# A nanobody against a Devosia SRPBCC protein

A tryptophan on one of the target's strands, in a site otherwise built largely from helices and loops, was the landmark of this interface. The target was an SRPBCC family protein from Devosia sp., possibly a single domain of it, and the binder was a nanobody. All structures and binding effects here came from computation, not experiment.

Target sequence: MSSEAISIVIEQPFDEVYRFLVDPLNFPSWGPAQSSDMRHLGAGDWLVDFQKGPMILRFTEPNLYGVLDYRIFRPGDAPGHLVSVRLLPVGEACELTMIWRQRLGVGDQQFAAECIGIRGYFARLKTLLEADAGD

Starting nanobody: QVQLVESGGGLVQAGGSLRLSCAASGSIFSNNVMGWYRQAPGKERELVAAIGSEGDDTYYADSVKGRFTISRDNAKNTVYLQMNSLKPEDTAVYYCAAILVEPDYDYWGQGTQVTVSS

Modelled complex:
């Protein structure tokens, strides 16, 4: 069983990046959601359409430590495993890190492809957030 | 309805080349990793190559590195596999796929046969 720490530096202040990321309504602009239509189910739970149907995203409550952990699972299923996500200040910028774990039944080749996908989402997020800073 | 349609397979002599194409319909192509799997008779399906949504991040199986090249044309919703220096061991059905990072389901095409004669 492998894991990868996937990181990207975002040349924007920690507070601005955290405020963007902690708001579930911003997830569709950079993440794997099929549409921008998110429905709040209560607490940190949001119903989101993915390519193969609806999923529940359970977000960690806003906090002072840069924690952005989440779970994702199908309605009616037990919650999925926690995906660890941290935002850390680095000088005037910040670094986003996700620990992506190779799940049981996922081969090494599939796991490598998943990591490519996550790096793509991080690159999109960086481009999105830094476009406003160019002014 | 989502579809992935492969083309470009066929019979080729060892040392030859083929180019596979996969046209995607619907929204499956955008923002997803695209890839090629293959399955030879009596073997497990394996990921041959994959390419990130921006085209700059790639994966290749060790058995094809230096011989195969994956590329994508996002304007045409098409992914390609250029296969050079083909070997009899490359004989398989090749499947185009959209590889989803969660939930854990991929979309697959019907496959195209590649046969490399010695």

Numbering runs sequentially along each chain, without an antibody scheme. Each candidate was built on, and compared with, the best design so far, called the baseline. Changed residues were always the nanobody's, and the residues they touched were the target's.

## CDR3 and the surface around target Trp100

The first candidate had glycine in place of Asn31 in CDR1, and leucine in place of Glu102 and isoleucine in place of Asp106 in CDR3. Asn31 had hydrogen-bonded to Arg124, Glu102 had lain against Ile72 and Trp100, and Asp106 had grazed Lys52 and Gln110. The set seemed to help predicted binding and became the baseline. Leu102 reached Phe27, Pro32, Tyr70, Trp100 and Tyr121, Ile106 made a backbone hydrogen bond to Lys52, and Gly31 gave up the Arg124 bond. Removing a charge from aromatic surroundings plausibly contributed.

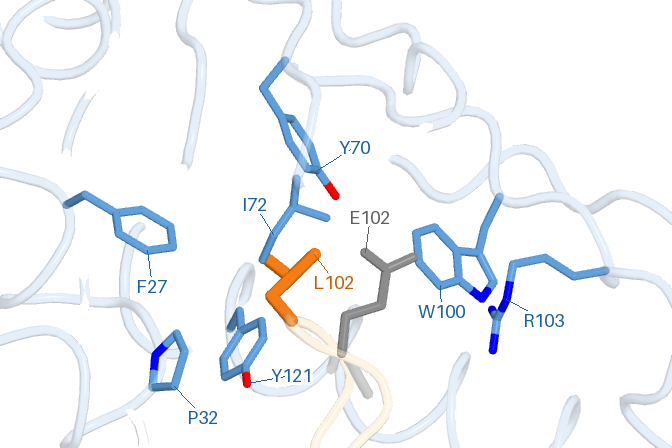
Leucine (orange) in place of Glu102 (gray), with target residues in blue, including Phe27, Tyr70, Trp100 and Tyr121. Only one of the repeated predictions is pictured each time, with dashes for its possible hydrogen bonds; the text goes by what most predictions agree on, which may be fewer bonds.

Next came serine in place of Asp57 in CDR2, asparagine in place of Val101 and leucine in place of Tyr105. Asp57 had formed a salt bridge with Arg119, Val101 had nestled against Trp100, Ile118 and Tyr121, and Tyr105 had covered Phe50, Lys52 and Met55. Judged against the baseline, these conferred diminished predicted binding. The salt bridge vanished and Leu105 lost Met55. Asn101 hydrogen-bonded to the Glu114 backbone, but its amide may have suited the greasy neighbors poorly.

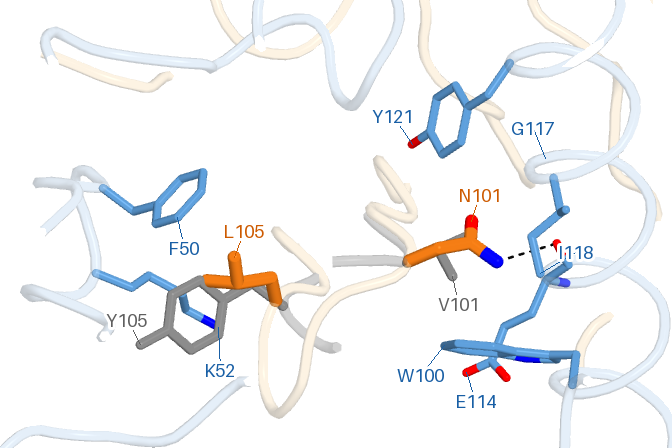
Asparagine in place of Val101 and leucine in place of Tyr105, with target Phe50, Lys52, Trp100 and Glu114.

## The helix bearing target Ile116 and Arg124

Another candidate carried methionine in place of Val33, valine in place of Gly52 and isoleucine in place of Thr58. Val33 had rested on Ile116, which the other two only brushed. With these applied, modelled binding was roughly maintained, and the baseline stayed. Met33 and Val52 covered more of the helix while Leu102 lost aromatic contacts, so gains and losses may have cancelled.

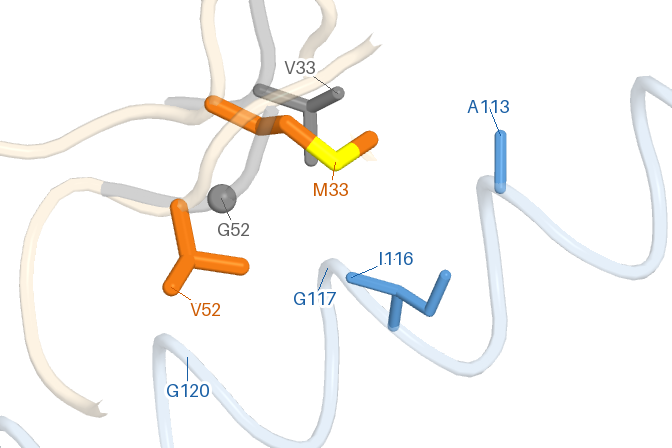
Methionine in place of Val33 and valine in place of Gly52, with target Ala113, Ile116, Gly117 and Gly120.

Glutamate in place of Gly52 was then paired with arginine in place of Tyr59. Gly52 had skimmed Ile116, while Tyr59 had touched Ala112 and hydrogen-bonded to Gln109. Per the model, the pair probably impaired recognition severely. Glu52 made little contact, Arg59 sat near the like-charged Arg119, and the Asp57 salt bridge disappeared, suggesting repulsion.

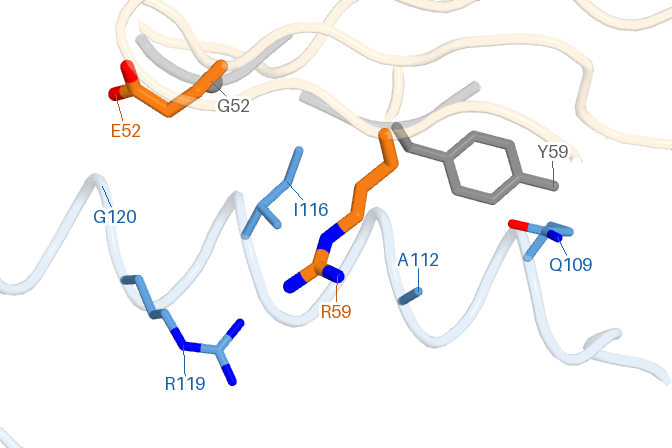
Arginine in place of Tyr59 and glutamate in place of Gly52, with target Gln109, Ile116 and Arg119.

The following candidate had arginine in place of Ser30, and asparagine in place of both Gly31 and Ile106. The first two had grazed Arg124, and Ile106 had held Lys52 through its backbone. The changes seemed not to matter for predicted binding and were not kept. Arg30 found no steady partner, Asn31 regained the Arg124 hydrogen bond, and Asn106 added one to Gln110. Such polar contacts may have been worth little in competition with water.

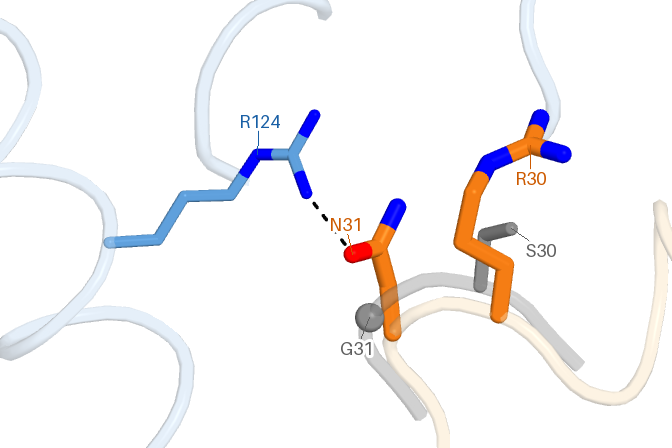
Asparagine in place of Gly31 and arginine in place of Ser30, with target Arg124.

## CDR1 and the flanks of CDR3

Phenylalanine in place of Val33 came with serine in place of Tyr105 and tyrosine in place of Ile106. The old residues had touched Ile116, the Phe50–Met55 loop and Lys52, respectively. Against the baseline, the trio conferred greatly diminished predicted binding. No reliable pose emerged, so contacts could not explain the drop.

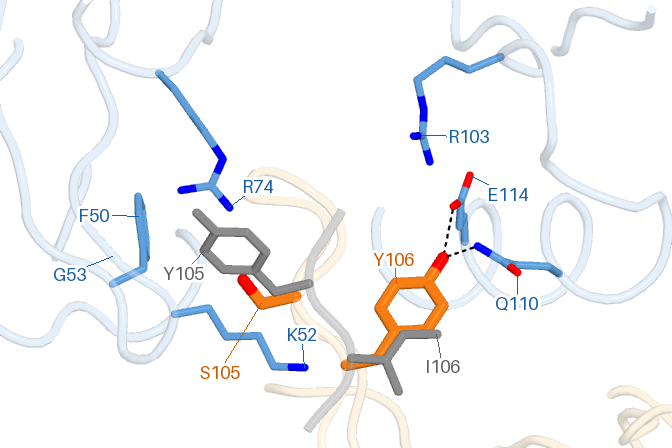
Serine in place of Tyr105 and tyrosine in place of Ile106, with target Phe50, Lys52 and Gln110.

Next were phenylalanine in place of Asn32, proline in place of Val33 and alanine in place of Thr58. Asn32 had brushed Pro32 and Tyr121, and the others had contacted Ile116. With these applied, binding was predicted to be sharply reduced. Phe32 met Gln34, Pro33 met Gly117 and Tyr121, and the nanobody's Leu102 lost Tyr121. A bulkier CDR1 may have disturbed the seating of CDR3.

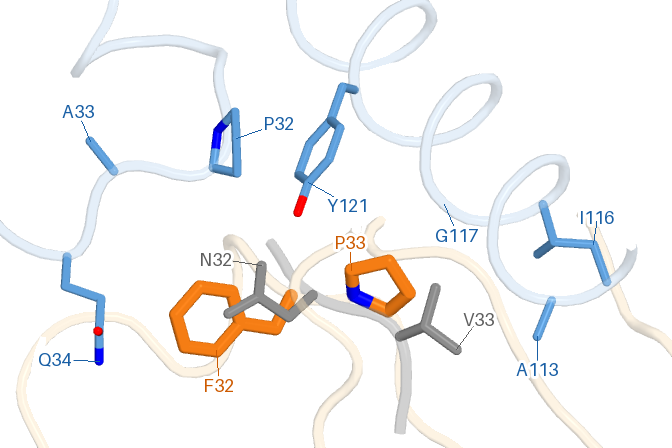
Phenylalanine in place of Asn32 and proline in place of Val33, with target Gln34, Gly117 and Tyr121.

## The tip of CDR3

One candidate combined proline in place of Val101 with leucine in place of Pro103. Val101 had sat between Trp100 and the helix, and Pro103 had touched Phe50, Met55 and Ile72. Per the model, these probably enhanced recognition, and they were carried forward. Pro101 kept most of valine's contacts, and Leu103 reached Pro32, Gln34, Phe50 and Leu57. The neighboring Leu102 gained Trp30 and a backbone hydrogen bond to Tyr70, suggesting a better-seated loop.

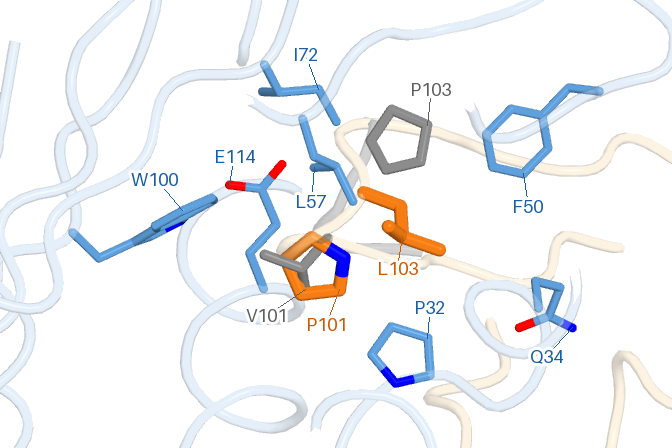
Proline in place of Val101 and leucine in place of Pro103, with target Pro32, Phe50, Leu57 and Trp100.

Then came threonine in place of Ser30, alanine in place of Val33 and leucine in place of Asp104. Ser30 had lacked a steady partner, Val33 had touched Ile116 and Gly117, and Asp104 had contacted Ile72 and formed a salt bridge with Arg103. The set seemed to help predicted binding and became the baseline. Thr30 and Ala33 made only glancing contact, while Leu104 lay against Ile72, His81, Trp100 and Arg103. Nonpolar packing may have outweighed the lost salt bridge.

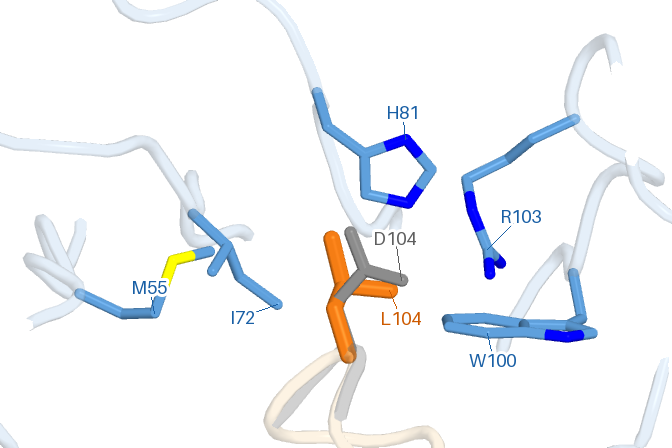
Leucine in place of Asp104, with target Ile72, His81, Trp100 and Arg103.

Asparagine in place of Asp57 accompanied phenylalanine in place of Leu102. Asp57 had paired with Arg119, and Leu102 had touched Phe27, Trp30, Met98, Ile118 and Tyr121. Relative to the baseline, they conferred diminished predicted binding. Phe102 kept those neighbors but lost the Tyr70 backbone bond, and neutral Asn57 lost the salt bridge. Either loss could have been responsible.

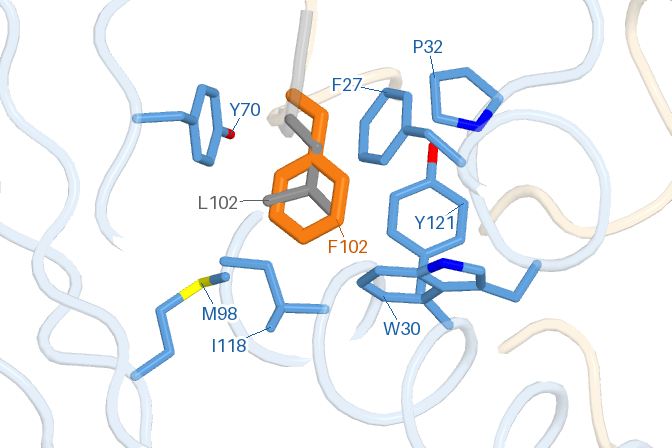
Phenylalanine in place of Leu102, with target Phe27, Trp30, Tyr70 and Tyr121.

The next candidate had phenylalanine in place of Ile99 and valine in place of both Leu100 and Leu102. Ile99 had skimmed the helix, Leu100 had touched Pro32 and Gln34, and Leu102 had occupied the aromatic pocket. With these applied, binding was presumably maintained in the model, and the baseline stood. Phe99 gained Ala113 and Val100 lost Gln34. Val102 lost Trp30 and Ile118 but kept the Tyr70 bond, so a smaller aliphatic residue appeared tolerable.

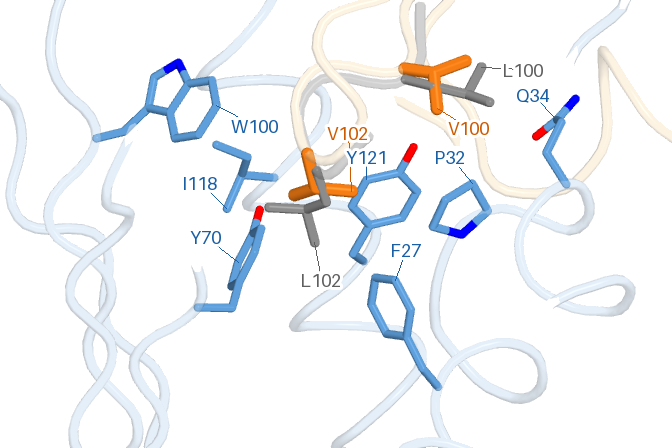
Valine in place of Leu102 and Leu100, with target Phe27, Pro32, Gln34 and Tyr70.

Proline in place of Leu103 and aspartate in place of Leu104 restored two starting residues. The leucines had covered the Phe50–Leu57 and Ile72–Trp100 patches. Per the model, the reversal probably impaired recognition. Pro103 packed only against Met55, and Asp104 made a backbone hydrogen bond to Lys52 without recovering its salt bridge. Lost hydrophobic coverage was the likely cost.

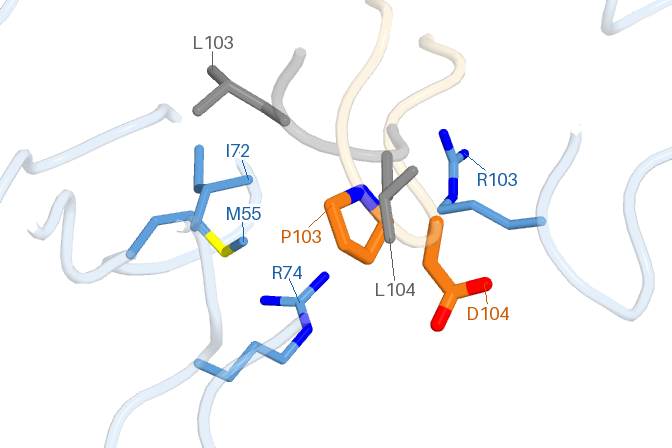
Proline in place of Leu103 and aspartate in place of Leu104, with the old binder overlaid on the new pose near target Met55, Ile72 and Arg103.

Another reversal put valine in place of Pro101, proline in place of Leu103 and aspartate in place of Ile106. The old residues had touched Trp100 and the helix, the Phe50 patch and, lightly, Gln110. This seemed to hurt predicted binding badly. Val101 still packed well and Asp106 bonded to Lys52, but Pro103 merely grazed Ile72, and Leu102 lost Trp30 and its Tyr70 bond. Proline at 103 was again a suspect.

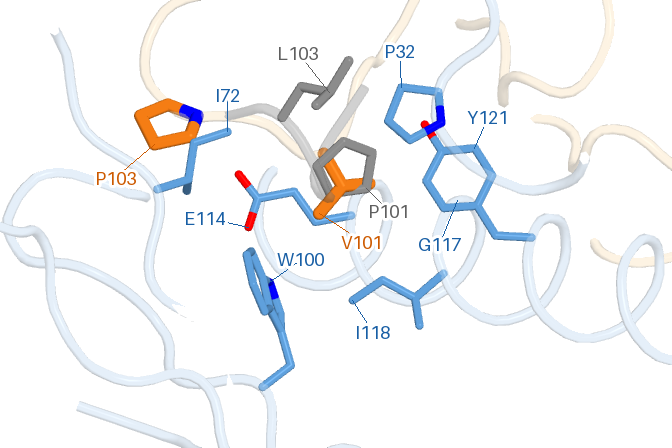
Valine in place of Pro101 and proline in place of Leu103, with target Pro32, Ile72, Trp100 and Tyr121.

## Positions along the helix and strands

Valine in place of Pro101 was also tried with proline in place of Ala33. Pro101 had contacted Trp100, Glu114, Ile118 and Tyr121, and Ala33 had brushed the helix. Judged against the baseline, the pair conferred no clear change in predicted binding and was not kept. Val101 retained those contacts and added a backbone bond to Tyr121, while Pro33 touched Gly117 and Tyr121. This pointed to positions 103 or 106 for the preceding drop.

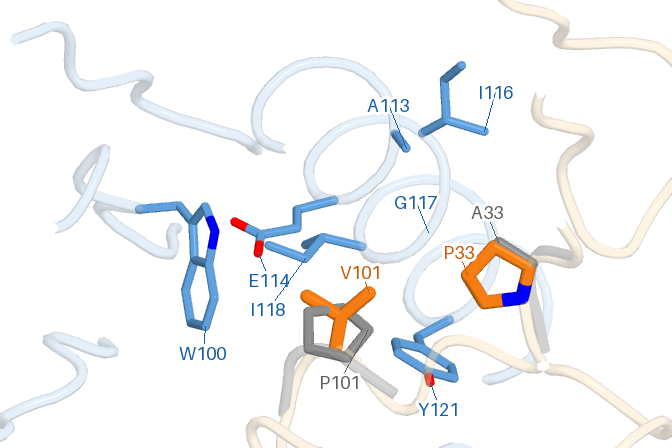
Valine in place of Pro101 and proline in place of Ala33, with target Trp100, Gly117 and Tyr121.

Valine in place of Ala33 then came with proline in place of Leu104. Ala33 had skimmed Ile116, and Leu104 had spanned Ile72, His81, Trp100 and Arg103. With both applied, computed binding was greatly reduced. Val33 returned to Ile116, whereas Pro104 kept only Arg103. Since earlier baselines had carried Val33, the short, rigid proline was the likelier cause.

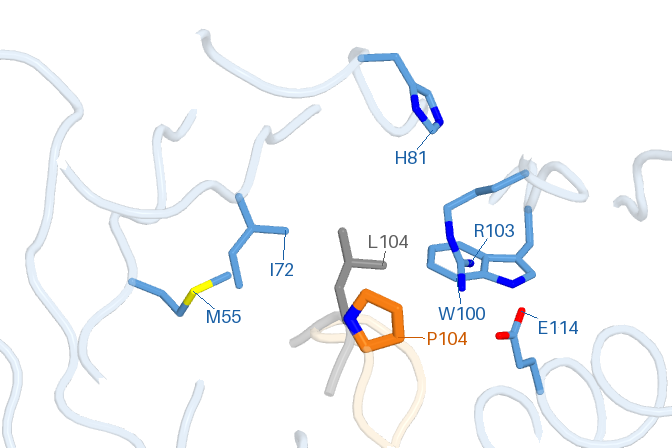
Proline in place of Leu104, with target Ile72, His81, Trp100 and Arg103.

A further candidate had tyrosine in place of Asn32, arginine in place of Asp57 and phenylalanine in place of Leu100. Asn32 had hydrogen-bonded to Tyr121, Asp57 had paired with Arg119, and Leu100 had touched Pro32 and Gln34. Per the model, these probably impaired recognition severely. Tyr32 traded its bond for contact with Pro32, Phe100 shifted to Phe50, and Arg57 lay against Arg119, where repulsion plausibly added to the damage.

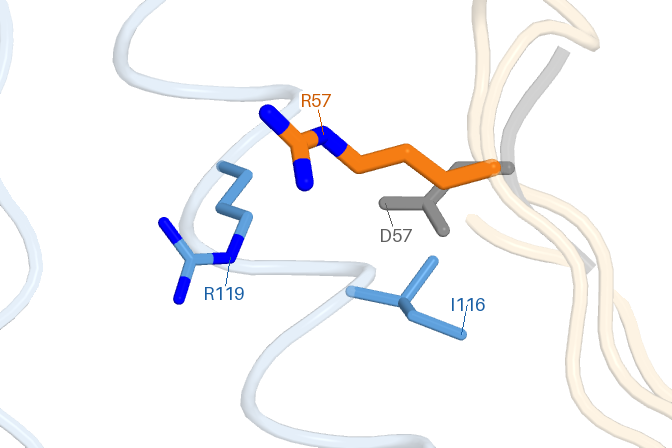
Arginine in place of Asp57, with target Ile116 and Arg119.

## What the predictions favored

The best design was the baseline that introduced Leu104. It differed from the start by Thr30, Gly31, Ala33, Pro101, Leu102, Leu103, Leu104 and Ile106, and was predicted to bind far better, with a confidently modelled interface.

Final nanobody: QVQLVESGGGLVQAGGSLRLSCAASGSIFTGNAMGWYRQAPGKERELVAAIGSEGDDTYYADSVKGRFTISRDNAKNTVYLQMNSLKPEDTAVYYCAAILPLLLYIYWGQGTQVTVSS

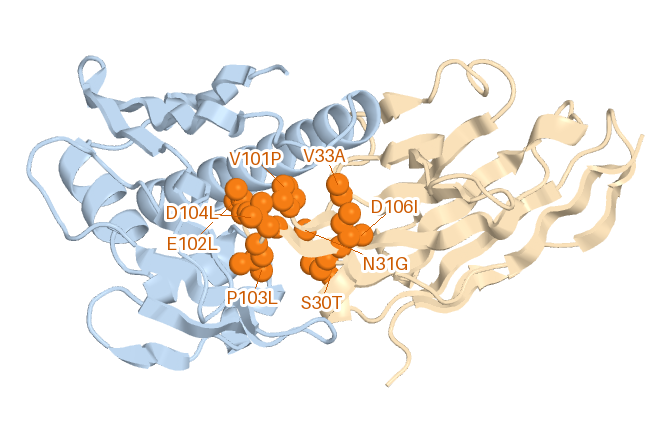
The final complex, with the target pale blue, the binder pale orange and side chains that differ from the start as orange spheres.

Changes always came in groups, so single-position preferences remained inferences. The predictions favored a hydrophobic CDR3 tip: proline or valine at 101 against target Trp100, leucine or valine at 102 in the Phe27–Tyr121 pocket, leucine at 103 by Phe50 and Leu57, and leucine at 104 over Ile72 and His81. Around that core, they favored keeping the nanobody's Asp57 opposite target Arg119, Tyr59 against Gln109, Tyr105 on Phe50 and Lys52, and Asn32 near Tyr121.

Candidates fared worse when they carried arginine near target Arg119, an aromatic residue at 32 or asparagine at 101, or when proline displaced leucine at 103 or 104. Extra hydrogen bonds at the rim brought no evident predicted gain.